Q: What are the two sequences?

A: The target is an ArsR-type helix-turn-helix protein from the DPANN archaea: MDTLNVERSFIDRIGKIVKQWGLGEPAGRVWATLLFSERSLSQRQIAEKTGYSLSLVSPSLKILEKLDMVRSIRGQGKEKLYEQAVSFVEAFGTLIKRFVEQDVKPLIAQLEGVSKTVNATKRRNLRKLAREYRHLEEGLRAFSSEGLVKSMAPEKVGRPTT

The starting design is a 93-residue minibinder: MEFLRAMVEFIKSIAPSENPFFQKIIKRFLDAIYVLLIEDYLEGKDPVKEALKILEEFKKDVDKSGNSEEVSKTLDELIEYAKIMIEILEEEE

Backbone model:
């Protein structure tokens, strides 16, 4: 098994994983390509590595930039280059925050709303479920907390850490 | 590896739940552990060895509780990947 097959398998798997988190598979594969790369890449280089057209790569990069998961820099000859902006730990925190705001909080609100329209037995069950989801939300927010993310990030800066 | 340990403790805290939604969250966290393991592999064998130790401890805790067969099977897979990664990295050196 050669290293090219490992890289492609990594990119494909990350694309599918990130899709499960609601980001879309093309954006996930573009981001995985940059995460695996030792250098900044142009849109054309990303397209070559992913097999995507430039018309798919460009919108994917815009989404990733909006989420602060990639950044652009100026390369030689005025061409834009792209690189990962944050570690996986930091990106995971962003995805968790997005999941809480877009999925978990609306679900809790929905459960609480429905609980008002049902019999006492069902109301007790729905309220118990809503409390469980509130505990889940609290736990998930810990992974998006600035304190936890910072404790994982500073190890690479070459300064003493305690 | 503090992040990996935090993920492990979070999964353990919600693993007893029969709620299918919580089981989906657990799966997403296990997938994130897989990505962390790949990043460790790209850094070298020592981070992978440290991650393997944490995963083996997690597997023991899950098997002792006996309440999450799917998590136990996924952990077997992750542990196997980590061991293969270490073998590959040791042969390249």
């Amino acid at each position: 098994m050669d290293t090219l097959n490992v890289e492609r398998s990594f990119i494909d798997r990350i694309g599918k994983i990130v899709k499960q988190w609601g980001l879309g598979e093309p954006a996930g594969r573009v981001w995985a390509t940059l995460l695996f790369s030792e250098r900044s890449l142009s849109q054309r280089q990303i397209a070559e590595k992913t097999g995507y057209s430039l018309s798919l790569v460009s919108p994917s990069l815009k989404i990733l930039e909006k989420l602060d998961m990639v950044r652009s820099i100026r390369g030689q000859g005025k061409e834009k280059l792209y690189e990962q902006a944050v570690s996986f730990v930091e990106a995971f925190g962003t995805l968790i925050k997005r999941f809480v705001e877009q999925d978990v909080k609306p679900l809790i609100a929905q459960l609480e709303g429905v609980s008002k329209t049902v019999n006492a037995t069902k109301r007790r069950n729905l309220r118990k479920l809503a409390r469980e989801y509130r505990h889940l939300e609290e736990g998930l927010r810990a992974f998006s907390s600035e304190g936890l993310v910072k404790s994982m990030a500073p190890e690479k800066v070459g300064r003493p850490t305690t | 590896m503090e992040f990996l340990r935090a993920m492990v403790e979070f999964i353990k805290s919600i693993a007893p739940s029969e709620n299918p939604f919580f089981q989906k969250i657990i799966k997403r966290f296990l997938d994130a552990i897989y990505v962390l393991l790949i990043e460790d592999y790209l850094e070298g064998k020592d981070p992978v060895k440290e991650a393997l130790k944490i995963l083996e401890e997690f597997k023991k805790d899950v098997d002792k509780s006996g309440n999450s067969e799917e998590v136990s099977k996924t952990l077997d897979e992750l542990i196997e990947y980590a061991k293969i990664m270490i073998e590959i990295l040791e042969e390249e050196e």

Q: Where do they meet?

A: The binder's first two helices lie against a helical, largely hydrophobic target surface that includes Phe88, Phe92, Leu136 and Phe143. All structures and binding effects described here come from prediction rather than measurement. Each candidate is compared with the baseline, the best design so far.

Q: What does F22L do, in the binder's second helix?

A: Predicted binding is about the same, so the baseline stays. Phe22 rests against the target's Glu132, Tyr133 and Leu136, while leucine keeps only Tyr133. A new hydrogen bond from binder Asn19 to target Glu132 may compensate.

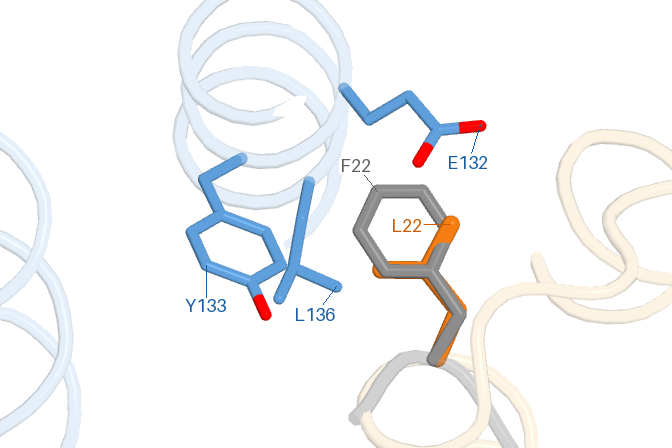
F22L beside target Glu132, Tyr133 and Leu136, with the old side chain gray, the new one orange and target residues blue. Each close-up shows one of several predicted models, with close polar atoms joined by dashes; the text follows the consensus of the predictions, so the two can differ.

Q: And F10P, in the first helix?

A: This is expected to be a far weaker binder and is dropped. The binder's Phe10 lies across target Leu136, Gly139, Leu140 and Phe143; proline reaches only Gly139. Losing that hydrophobic cover probably matters, and proline may also distort the helix.

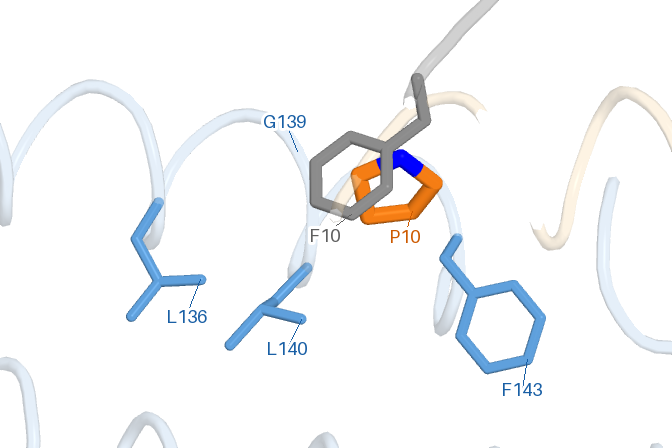
F10P with target Leu136, Gly139, Leu140 and Phe143.

Q: What about A32R?

A: Much weaker binding is predicted, so alanine stays. In the second helix, it sits against the target's Phe88 and Phe92. Arginine cannot be placed reliably, but a long, charged side chain plausibly fits poorly among those rings.

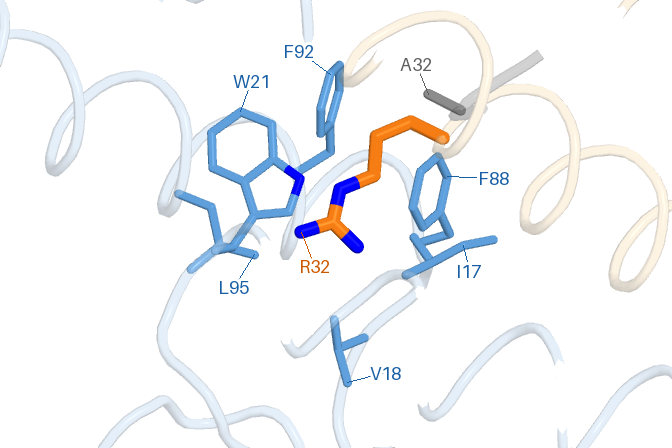
A32R near target Trp21, Phe88 and Phe92.

Q: How does I25T fare, in the same helix?

A: It is expected to be a stronger binder and becomes the baseline. Isoleucine touches target Phe99 and Leu136, threonine only Leu136. Elsewhere, binder Lys27 gains a hydrogen bond to target Gln20, and binder Tyr41 meets target Phe10. The smaller side chain may let the helix settle differently.

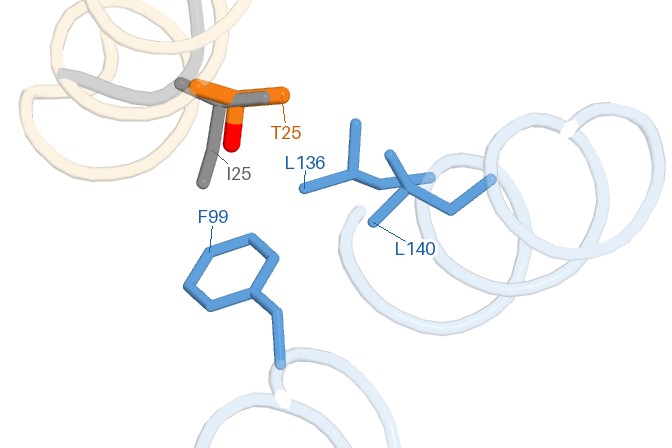
I25T with target Phe99, Leu136 and Leu140.

Q: And R28T, a turn further along?

A: The prediction is a stronger binder, and the substitution is kept. Arginine contacts target Trp21 and Phe99 and forms a salt bridge with Asp103. Threonine instead nestles against Ile17 and Trp21. Binder Asp31 gains a salt bridge to target Arg13, which may help offset the lost one.

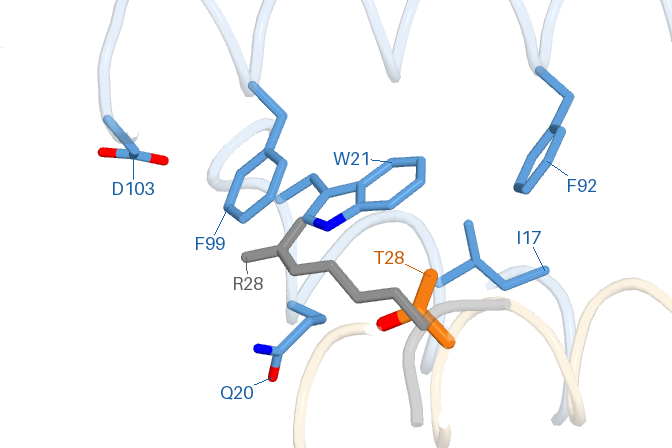
R28T among target Ile17, Trp21, Phe99 and Asp103.

Q: What happens with E39Y and I88D together?

A: Binding is expected to strengthen, and both join the baseline. The binder's Glu39 only grazes target Phe10 and Phe88, whereas tyrosine packs against both and Val157, a natural match for a nonpolar patch. In the fourth helix, Asp88 meets target Leu4, where isoleucine has no lasting contact. This candidate cannot separate their contributions.

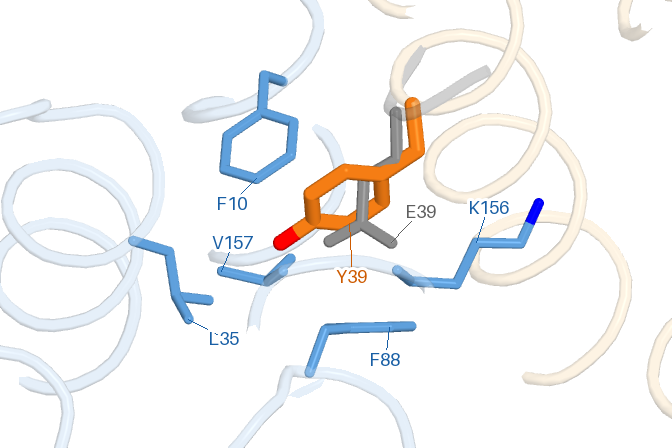
E39Y with target Phe10, Phe88 and Val157.

Q: What about F22I, K27E and E92K?

A: Together they give a stronger predicted binder and are carried forward. Ile22 keeps target Glu132 and Tyr133 but releases Leu136. Glu27 loses lysine's faint touch on target Gln20, and binder position 92 makes no steady contact either way. Binder Asp31 adds a salt bridge to target Lys16, and binder Ser13 a backbone hydrogen bond to target His135. No single substitution can be credited.

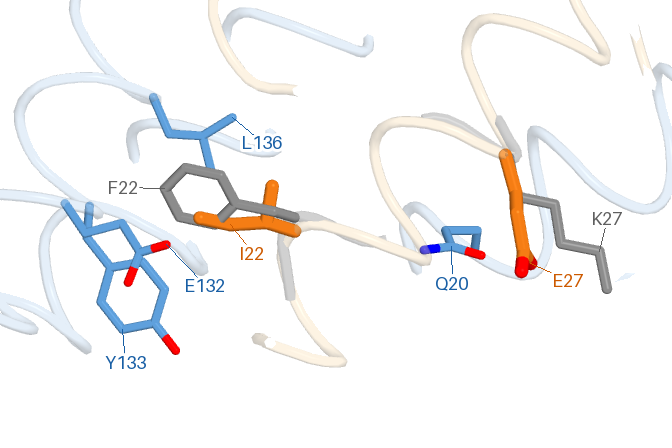
F22I and K27E with target Gln20, Glu132, Tyr133 and Leu136.

Q: What does A32W do?

A: A weaker binder is expected, leaving the baseline unchanged. Alanine now touches just target Phe92, while tryptophan also reaches residues including Ile17, Trp21, Trp31 and Phe88. The added contacts do not explain the decline; perhaps the large ring crowds a closely fitted spot.

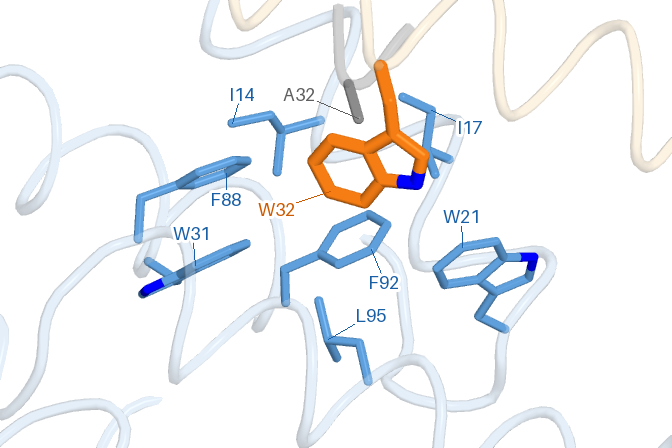
A32W amid target Ile17, Trp21, Trp31, Phe88 and Phe92.

Q: And Y39H?

A: Predicted binding weakens, so tyrosine stays. Its ring lies against the target's Phe10 and Phe88, and the smaller, more polar histidine holds neither. This suggests that the binder's Tyr39 contributes in its own right.

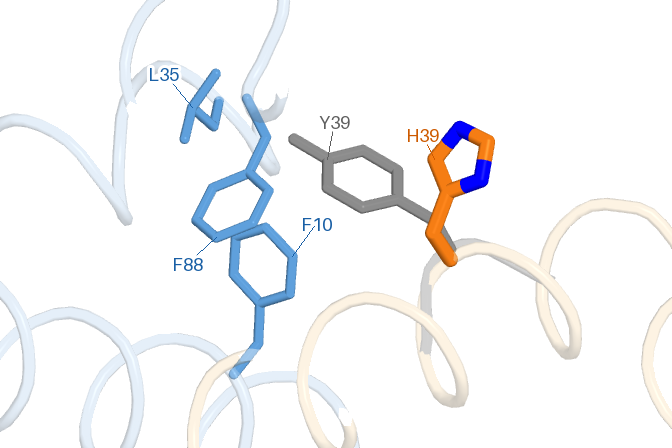
Y39H near target Phe10, Leu35 and Phe88.

Q: How do F10E, Y41M and Y81F fare?

A: This candidate is expected to bind far more weakly and is set aside. Glu10 keeps target Gly139 and Phe143 but loses Leu136 and Leu140. Met41 retains target Val6 without Leu4, and Phe81 trades target Leu4 for Met1. Charge on a hydrophobic patch is a likely cause, though it is not isolated here.

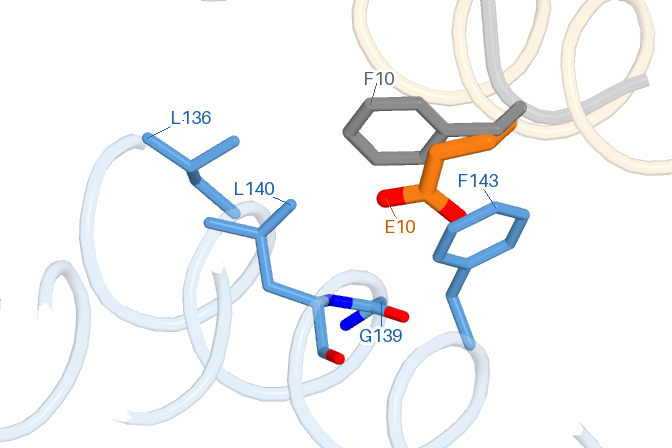
F10E with target Leu136, Gly139, Leu140 and Phe143.

Q: What about L36I, in the second helix?

A: No real change is predicted, and leucine stays. Both side chains rest on target Phe88, which seems to accept either hydrophobic shape.

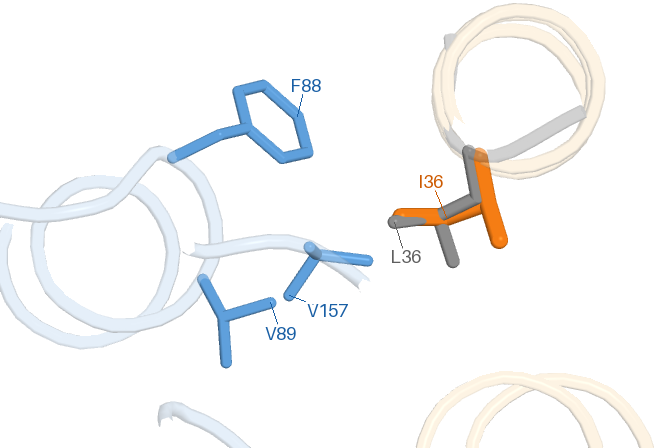
L36I near target Phe88, Val89 and Val157.

Q: And F21M, near that helix's start?

A: Expected binding is similar, so the baseline stands. Methionine keeps phenylalanine's contacts with target Phe99, Leu107, Tyr133 and Leu136, losing Val104. A flexible nonpolar chain can apparently stand in for the ring.

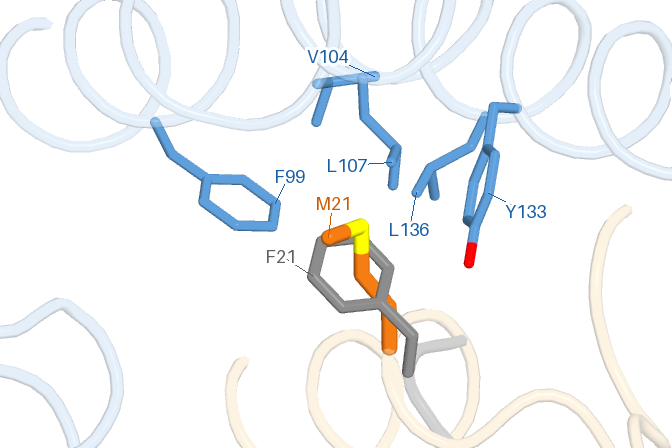
F21M among target Phe99, Val104, Leu107, Tyr133 and Leu136.

Q: What does E2D do, at the binder's N-terminus?

A: It leaves predicted binding essentially level and is not adopted. Either acidic side chain merely brushes target Met152, so shortening it probably matters little.

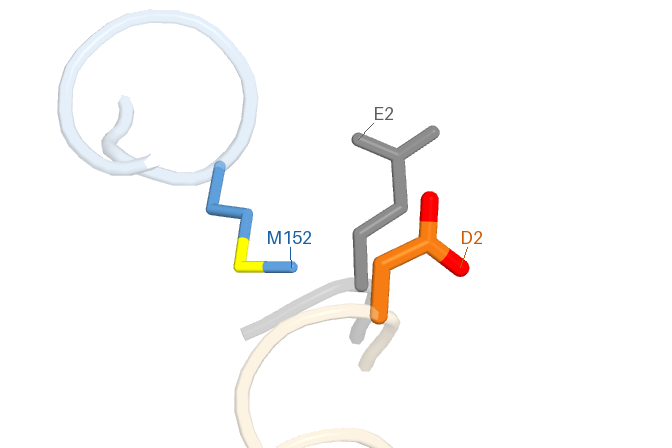
E2D beside target Met152.

Q: What happens with F3Q, K24R and A32L?

A: The combination is expected to be a weaker binder and is dropped. Gln3 gives up phenylalanine's hold on target Val89, Phe92 and Phe143, touching Met152 instead. Arg24 has less contact with target Gln20 than lysine does. Leu32 adds target Ile17 and Phe88 to Phe92. Lost aromatic packing, crowding or both could be responsible.

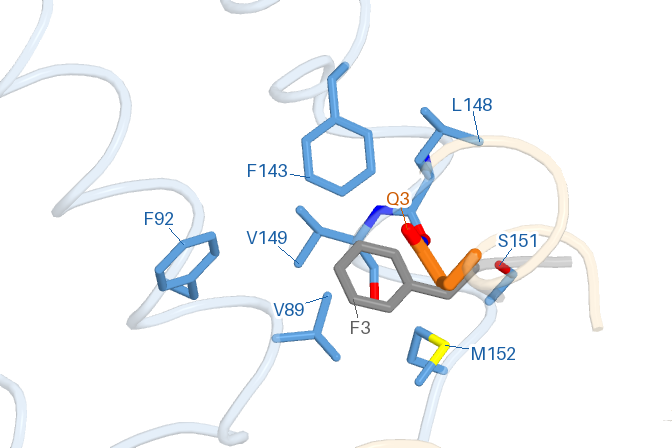
F3Q with target Val89, Phe92, Phe143 and Met152.

Q: And L36M?

A: The prediction is about even, so the baseline holds. Methionine keeps leucine's contact with target Phe88 and extends to Val89 and Lys156, while binder Met7 loses target Phe92. The longer reach brings no evident net gain.

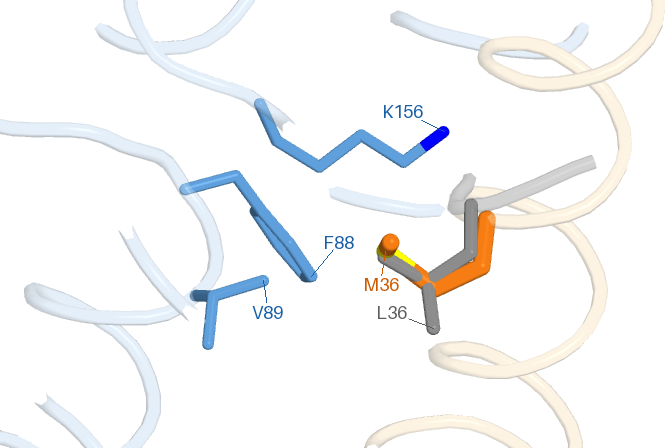
L36M with target Phe88, Val89 and Lys156.

Q: What about A32W with I38F and I84K?

A: A much weaker binder is expected, and none is kept. Trp32 again spreads beyond target Phe92 to Trp21, Trp31 and their neighbors. Phe38 keeps target Phe10 but swaps Ser9 for Val6 and Phe36, and Lys84 loses isoleucine's light touch on target Leu4. The drop exceeds that of A32W alone, so the other substitutions probably add to it.

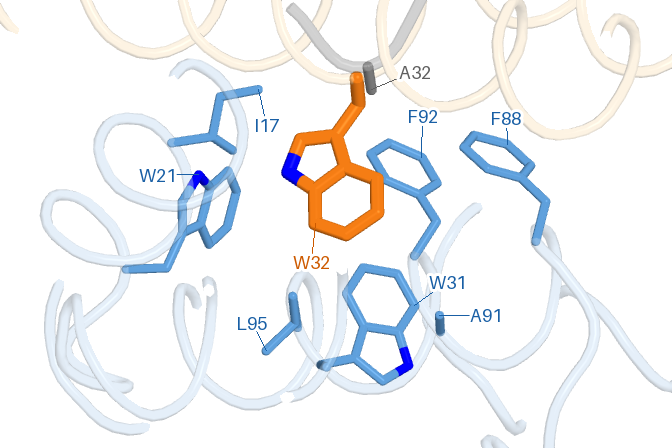
A32W with target Trp21, Trp31, Phe88 and Phe92.

Q: Which design is best overall?

A: The one carrying F22I, I25T, K27E, R28T, E39Y, I88D and E92K. It is expected to be a far stronger binder than the start, with a confidently modelled interface. Its sequence is: MEFLRAMVEFIKSIAPSENPFIQKTIETFLDAIYVLLIYDYLEGKDPVKEALKILEEFKKDVDKSGNSEEVSKTLDELIEYAKIMIEDLEEKE

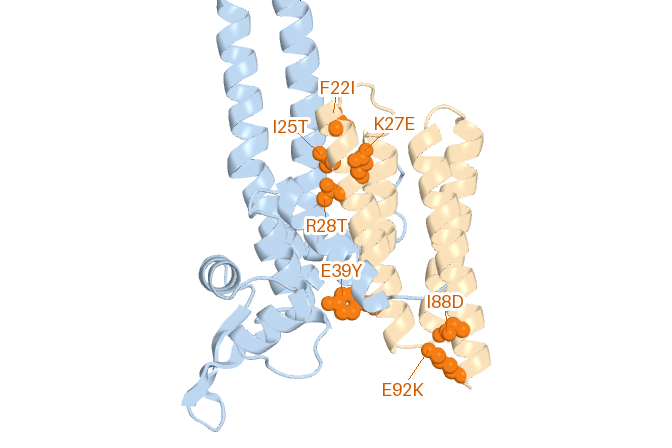
The final complex, with the target pale blue, the binder pale orange and side chains that differ from the start as orange spheres.

Q: What does this target want from a binder?

A: The predictions favor broad hydrophobic cover. Binder Phe10 spans the target's Leu136 to Phe143 patch, binder Phe3 and Phe29 meet target Phe92 and Phe143, and binder Tyr39 lies against target Phe10 and Phe88. Binder position 21 accepts phenylalanine or methionine, and 36 accepts leucine, isoleucine or methionine.

Smaller side chains are favored along the middle of the binder's second helix: threonine at 25 and 28, and alanine at 32. Nearby, binder Asp31 pairs with target Arg13 and Lys16, though its contribution is not tested alone.

The predictions argue against bulk or charge at binder position 32, histidine at 39, and proline or probably charge at 10. Extra contacts alone do not ensure stronger predicted binding.